The target was a RidA family protein from Novosphingobium.

Target sequence: MSKVQRFYSDSLPYPRGHYSHASIAGGLMFVSGQLPFDREGKPVGPGFVEQTEAVLANLMTVIESAGATREDIVKVTVFIAGIEHWPEFDKVYAATMGDVRPARSVVPVPELHYGFLVELEAVVAVPG

Starting binder, a nanobody (numbered sequentially, not by an antibody scheme): EVQLVESGGGLVQAGGSLRLSCVASGITSNLDAMAWYRQPPGNERDWVATILDDTVTYADSVKGRFTVSRDNAKNTLYLQMNSLEPEDTATYYCWDMKRNIWGQGTLVTVSS

All structures and outcomes here were computed predictions, untested by experiment.

## Mutant 1: position 95

With valine in place of the binder's Trp95, the mutant looked like a step backward in the prediction. This CDR3 tryptophan had rested against target Gly45 and Pro46, whereas valine made no lasting contact, probably for lack of reach. Binder Met97 also lost touch with target Phe116.

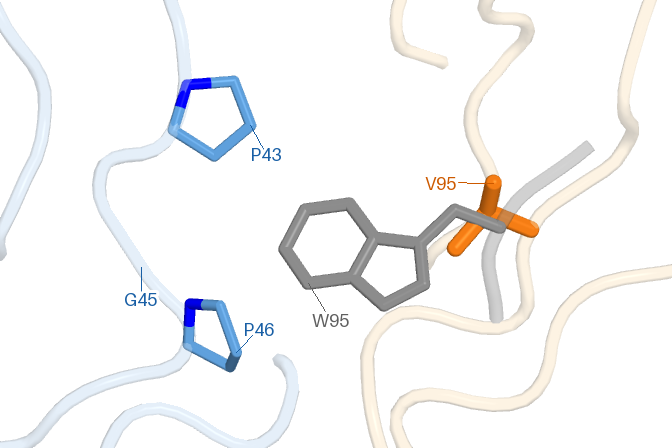
Valine (orange) in place of binder Trp95 (gray), with target Pro43, Gly45 and Pro46 (blue). In every panel, a dashed line is a polar contact in that particular model; the description keeps to bonds found in a majority of the models.

## Mutant 2: position 98

Applied to the incumbent, still the starting design, glutamine in place of Lys98 in CDR3 was predicted to disfavor binding. Glutamine kept lysine's contact with target Tyr114 and added hydrogen bonds to target Glu111 and the backbone of Tyr114 and Gly115. Binder Asn100 left target Pro46, but the contacts did not clearly explain the decline.

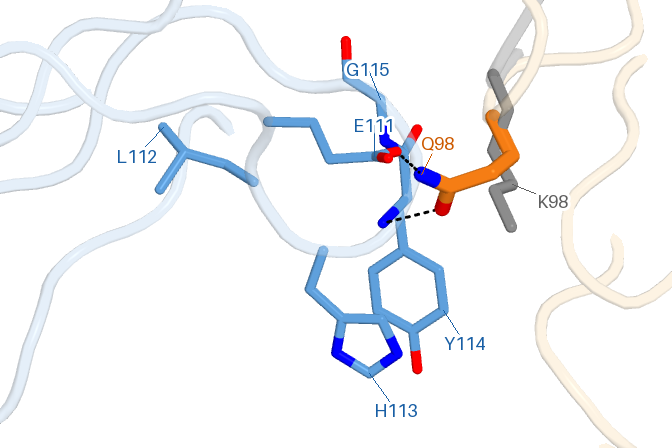
Glutamine in place of Lys98, with target Glu111, Tyr114 and Gly115.

## Mutant 3: position 53

The mutant with tryptophan in place of Asp53 in CDR2 seemed, as modelled, to bind less strongly than the incumbent. A hydrogen bond to target Tyr114 gave way to simple packing. Binder Trp47 gained contact with target Gly41, apparently too little to repay the lost polar interaction.

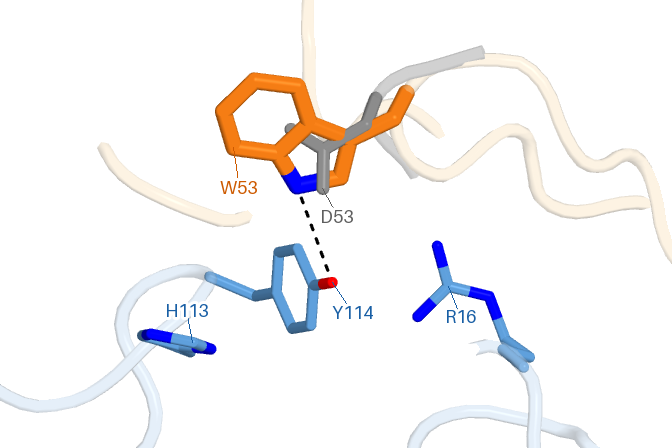
Tryptophan in place of Asp53, with target Arg16, His113 and Tyr114.

## Mutant 4: positions 33, 50 and 98

Glutamine in place of Ala33, isoleucine in place of Thr50 and leucine in place of Lys98 together looked like a large predicted step backward. Binder Ala33 in CDR1 and Lys98 had both touched target Tyr114, while Thr50 in CDR2 lay against target Pro43. The mutant could not be placed reliably on the target, and no single swap could be blamed.

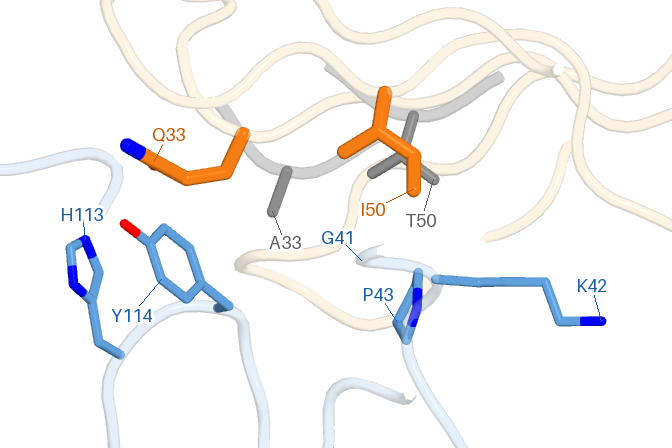
Isoleucine in place of Thr50 and glutamine in place of Ala33, with target Pro43 and Tyr114.

## Mutant 5: position 50

On the incumbent, tryptophan in place of Thr50 was computed to disfavor binding heavily. Threonine had fitted against target Pro43, and with tryptophan no dependable binding arrangement emerged. The site may have had no room for so large a ring.

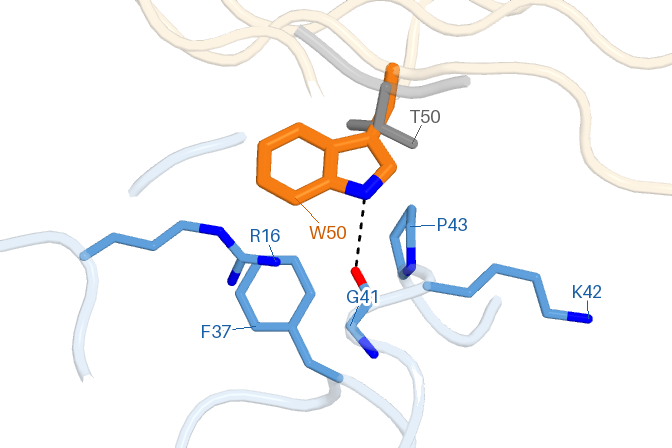
Tryptophan in place of Thr50, with target Gly41, Lys42 and Pro43.

## Mutant 6: position 98

It seemed from the prediction that the mutant with valine in place of Lys98 bound about as strongly as the incumbent. Valine leaned on target Tyr114 as lysine had, suggesting that the positive charge was dispensable. The swap was not kept.

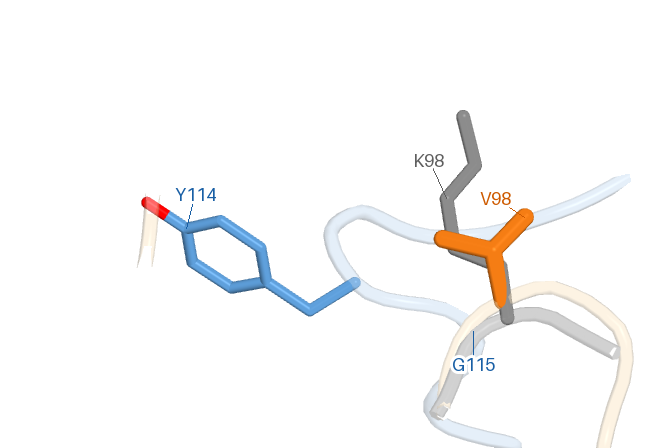
Valine in place of Lys98, with target Tyr114 and Gly115.

## Mutant 7: position 52

Honestly, aspartate in place of Leu52 in CDR2 looked like a major predicted setback. Leucine had touched target Arg16, Phe37 and Tyr114, but the mutant found no convincing position. Even with an arginine nearby, burying a carboxylate beside two aromatic rings was probably costly.

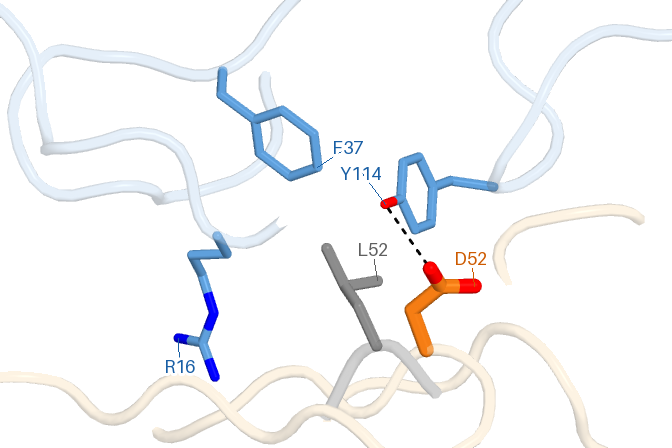
Aspartate in place of Leu52, with target Arg16, Phe37 and Tyr114.

## Mutant 8: positions 52, 57 and 100

Applied together to the incumbent, valine in place of Leu52, glutamine in place of Thr57 and histidine in place of Asn100 were predicted to disfavor binding. Besides Leu52's contacts, these swaps put at stake CDR2 Thr57's faint brush with target Arg16, Glu40 and Gly41, and CDR3 Asn100's contact with target Pro46. The new complex was too uncertain to show which mattered.

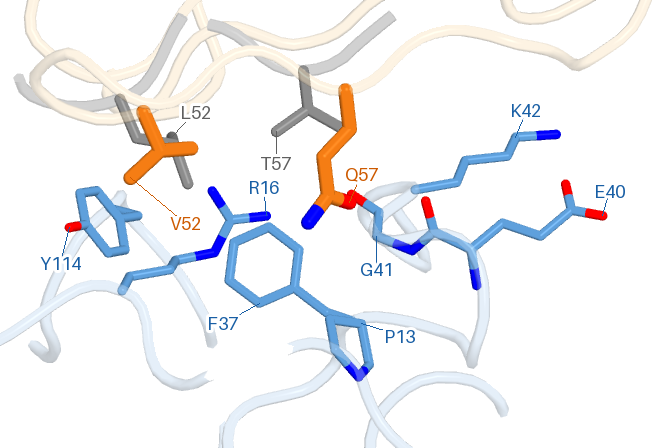
Valine in place of Leu52 and glutamine in place of Thr57, with target Arg16, Phe37, Glu40 and Tyr114.

## Mutant 9: positions 52, 97 and 98

With valine in place of Leu52, isoleucine in place of Met97 and tyrosine in place of Lys98, modelled binding seemed far weaker than the incumbent's. In CDR3, Met97 had spanned target Pro43 and Phe116, and the other two residues had shared target Tyr114. No trustworthy arrangement remained, and the cause stayed unresolved.

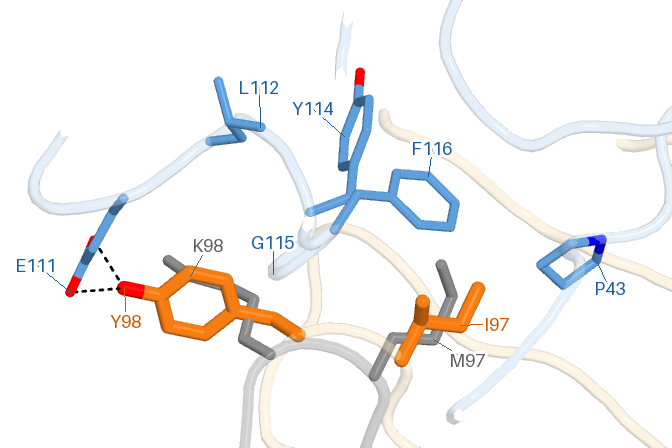
Tyrosine in place of Lys98 and isoleucine in place of Met97, with target Pro43, Tyr114 and Phe116.

## Mutant 10: position 53

The mutant with alanine in place of Asp53 looked like a step backward in the calculation. Alanine lost the hydrogen bond to target Tyr114 and held no steady contact, although binder Thr57 gained a hydrogen bond to target Arg16. With both large and small replacements faring worse, aspartate's polar group seemed the useful feature.

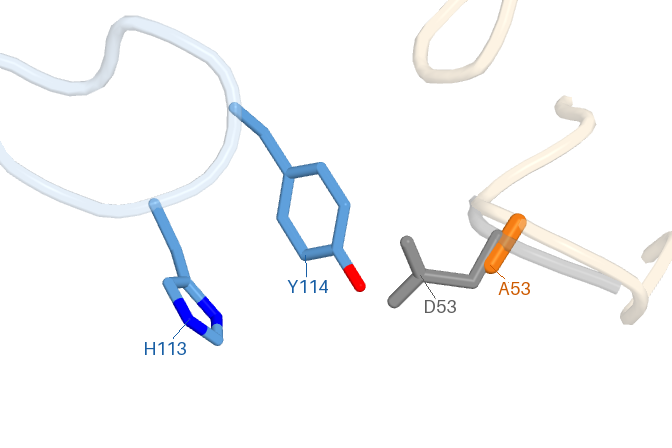
Alanine in place of Asp53, with target His113 and Tyr114.

## Mutant 11: position 52

Introduced into the incumbent, alanine in place of Leu52 was predicted to favor binding. Alanine gave up target Arg16 and Phe37 but still touched Tyr114. Meanwhile binder Met97 reached target Phe37, binder Trp47 met target Gly41, and binder Thr57 hydrogen-bonded to that glycine's backbone. A small, uncharged side chain may have let its neighbors settle closer. This mutant became the incumbent.

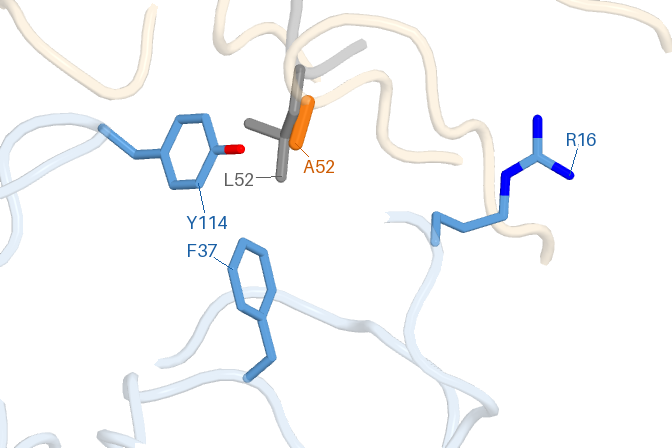
Alanine in place of Leu52, with target Arg16, Phe37 and Tyr114.

## Mutant 12: position 50

The mutant with proline in place of Thr50 seemed, by prediction, to bind far less strongly than the incumbent. Threonine had sat against target Pro43, whereas this binder had no well-defined placement. Proline lacks both a hydroxyl and a backbone amide hydrogen, and it may have distorted the strand.

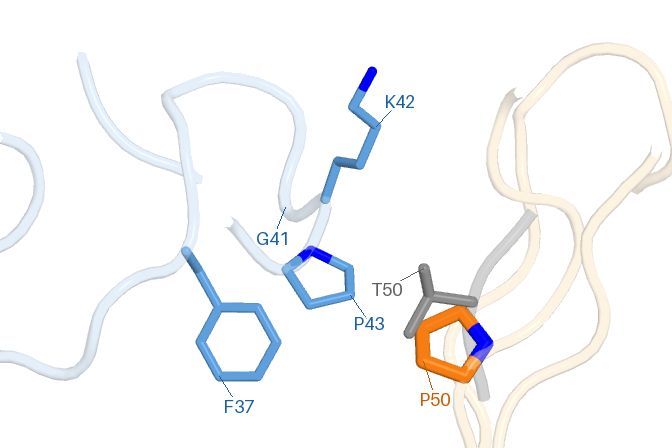
Proline in place of Thr50, with target Phe37, Gly41 and Pro43.

## Mutant 13: positions 33, 53 and 54

Glutamate in place of Ala33, threonine in place of Asp53 and histidine in place of Asp54 looked, frankly, like a long step backward in predicted binding. Binder Ala33 had touched target Tyr114 and binder Asp53 had hydrogen-bonded to it, while Asp54 in CDR2 had no regular partner. Crowding around the tyrosine was plausible, but there was no reliable complex to confirm it.

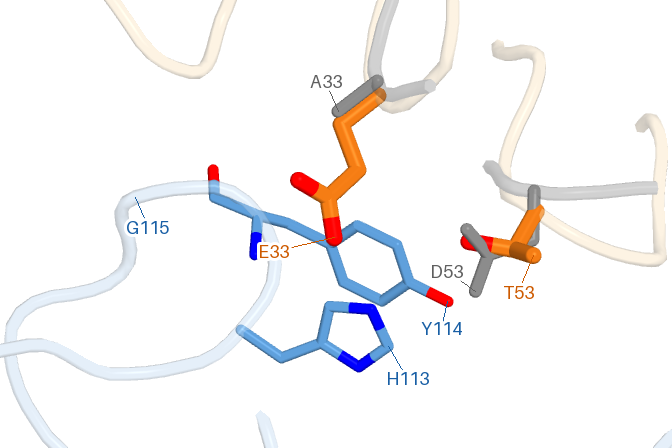
Glutamate in place of Ala33 and threonine in place of Asp53, overlaid on the earlier design's pose, with target His113, Tyr114 and Gly115.

## Mutant 14: position 50

Applied alone to the incumbent, isoleucine in place of Thr50 was computed to disfavor binding sharply. Threonine's fit against target Pro43 again gave way to an uncertain placement. Isoleucine branches as threonine does, so the position seemed to need threonine's smaller size, its hydroxyl, or both.

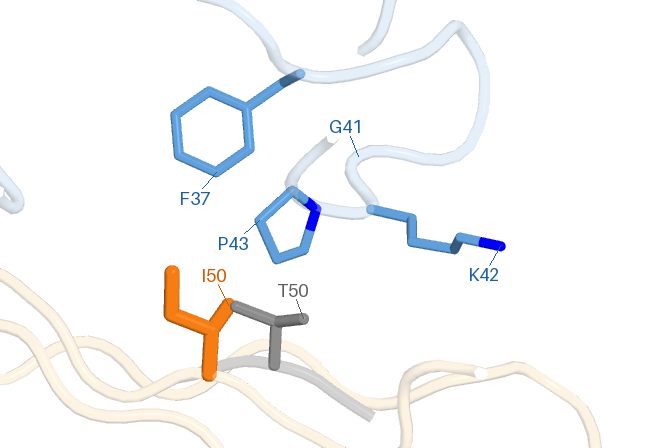
Isoleucine in place of Thr50, with target Phe37, Gly41 and Pro43.

## Mutant 15: position 55

It seemed from the modelling that the mutant with tryptophan in place of Thr55 bound more strongly than the incumbent. This CDR2 threonine had only grazed target Arg16, whereas tryptophan spread across target Pro13, Arg16, Phe37 and Gly41. Its broad ring probably helped by covering underused surface, including residues that binder Leu52 had once touched. The swap was carried forward.

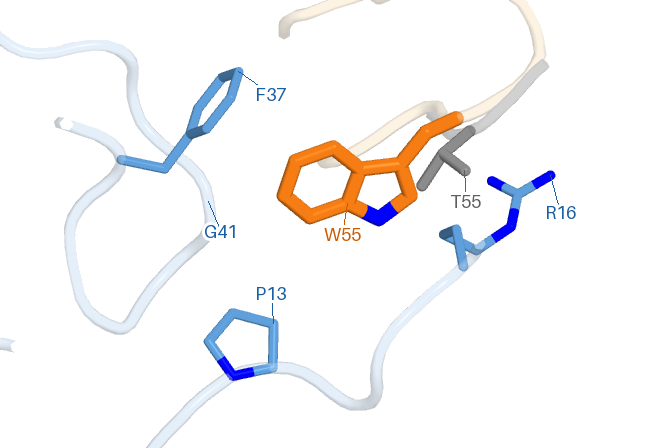
Tryptophan in place of Thr55, with target Pro13, Arg16, Phe37 and Gly41.

## Mutant 16: positions 31, 33 and 52

Tyrosine in place of Leu31, valine in place of Ala33 and threonine in place of Ala52 together looked like a large predicted improvement. In CDR1, Leu31 had lacked a stable contact, but Tyr31 and Val33 now both made backbone-to-backbone hydrogen bonds with target Tyr114. Binder positions 33 and 52 still touched that tyrosine, and Val33 also reached target Pro43.

Elsewhere, binder Asp54 took over from Asp53 in hydrogen-bonding to target Tyr114, and Asp53 settled against target His113. Binder Thr50 gained a hydrogen bond to the backbone of target Gly41, while binder Trp47 left target Gly41 and Pro43. The credit could not be divided, and all three swaps joined the incumbent.

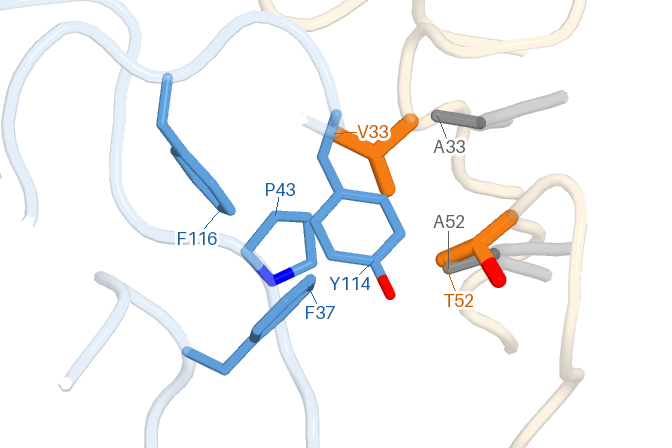
Valine in place of Ala33 and threonine in place of Ala52, with target Phe37, Pro43 and Tyr114.

## Mutant 17: position 33

Put back into the incumbent, alanine in place of Val33 was predicted to disfavor binding. The backbone hydrogen bond with target Tyr114 survived, but packing against target Pro43 and Tyr114 disappeared. Binder Asp54 gained packing with that tyrosine, and binder Thr57 a hydrogen bond to the backbone of target Glu40, without making up the loss. Valine's extra methyl groups apparently filled useful space, and it stayed.

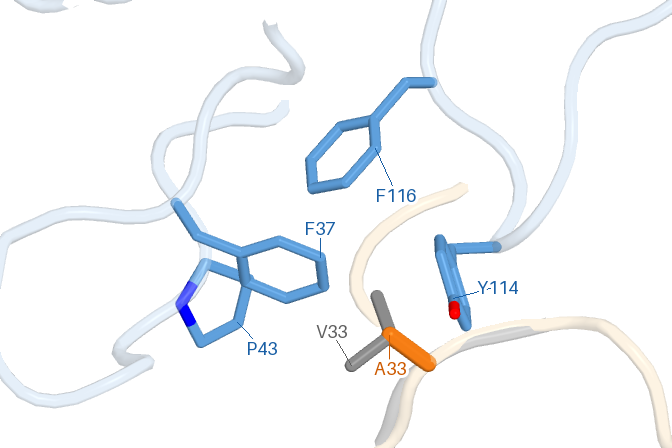
Alanine in place of Val33, with target Pro43, Tyr114 and Phe116.

## The resulting design

Mutant 16 was the best overall, with far better predicted binding than the start. It carried tyrosine in place of Leu31, valine in place of Ala33, threonine in place of Leu52 and tryptophan in place of Thr55.

Final sequence: EVQLVESGGGLVQAGGSLRLSCVASGITSNYDVMAWYRQPPGNERDWVATITDDWVTYADSVKGRFTVSRDNAKNTLYLQMNSLEPEDTATYYCWDMKRNIWGQGTLVTVSS

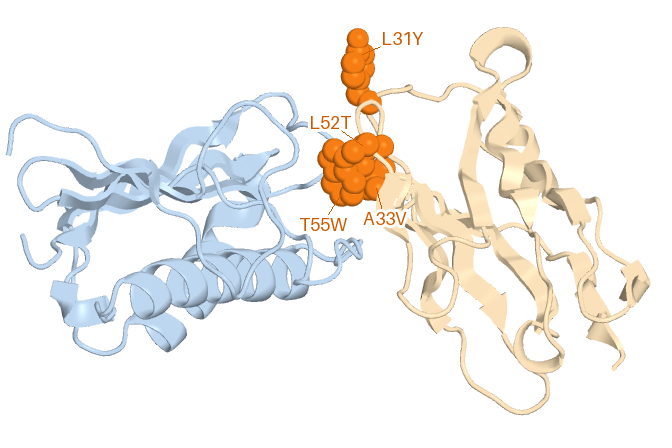
The final complex, with the target pale blue, the binder pale orange and side chains that differ from the start as orange spheres.

The predictions favored a binder that surrounded target Tyr114 while holding the target loop from Gly41 to Pro46. The binder's backbone at positions 31 and 33 paired with the tyrosine's backbone, and a compact, hydrophobic valine at 33 bridged the two regions. In CDR2, they favored threonine at 50, a small uncharged residue at 52, a hydrogen-bonding aspartate at 53 and a broad aromatic ring at 55 over target Arg16 and Phe37. In CDR3, tryptophan was preferred to valine at 95, Met97 and Asn100 lay against target Pro46, and position 98 accepted lysine or valine.

On the binder, the predictions argued against larger residues or proline at 50, aspartate at 52, alanine or tryptophan at 53, and glutamine at 98, despite the extra hydrogen bonds it made.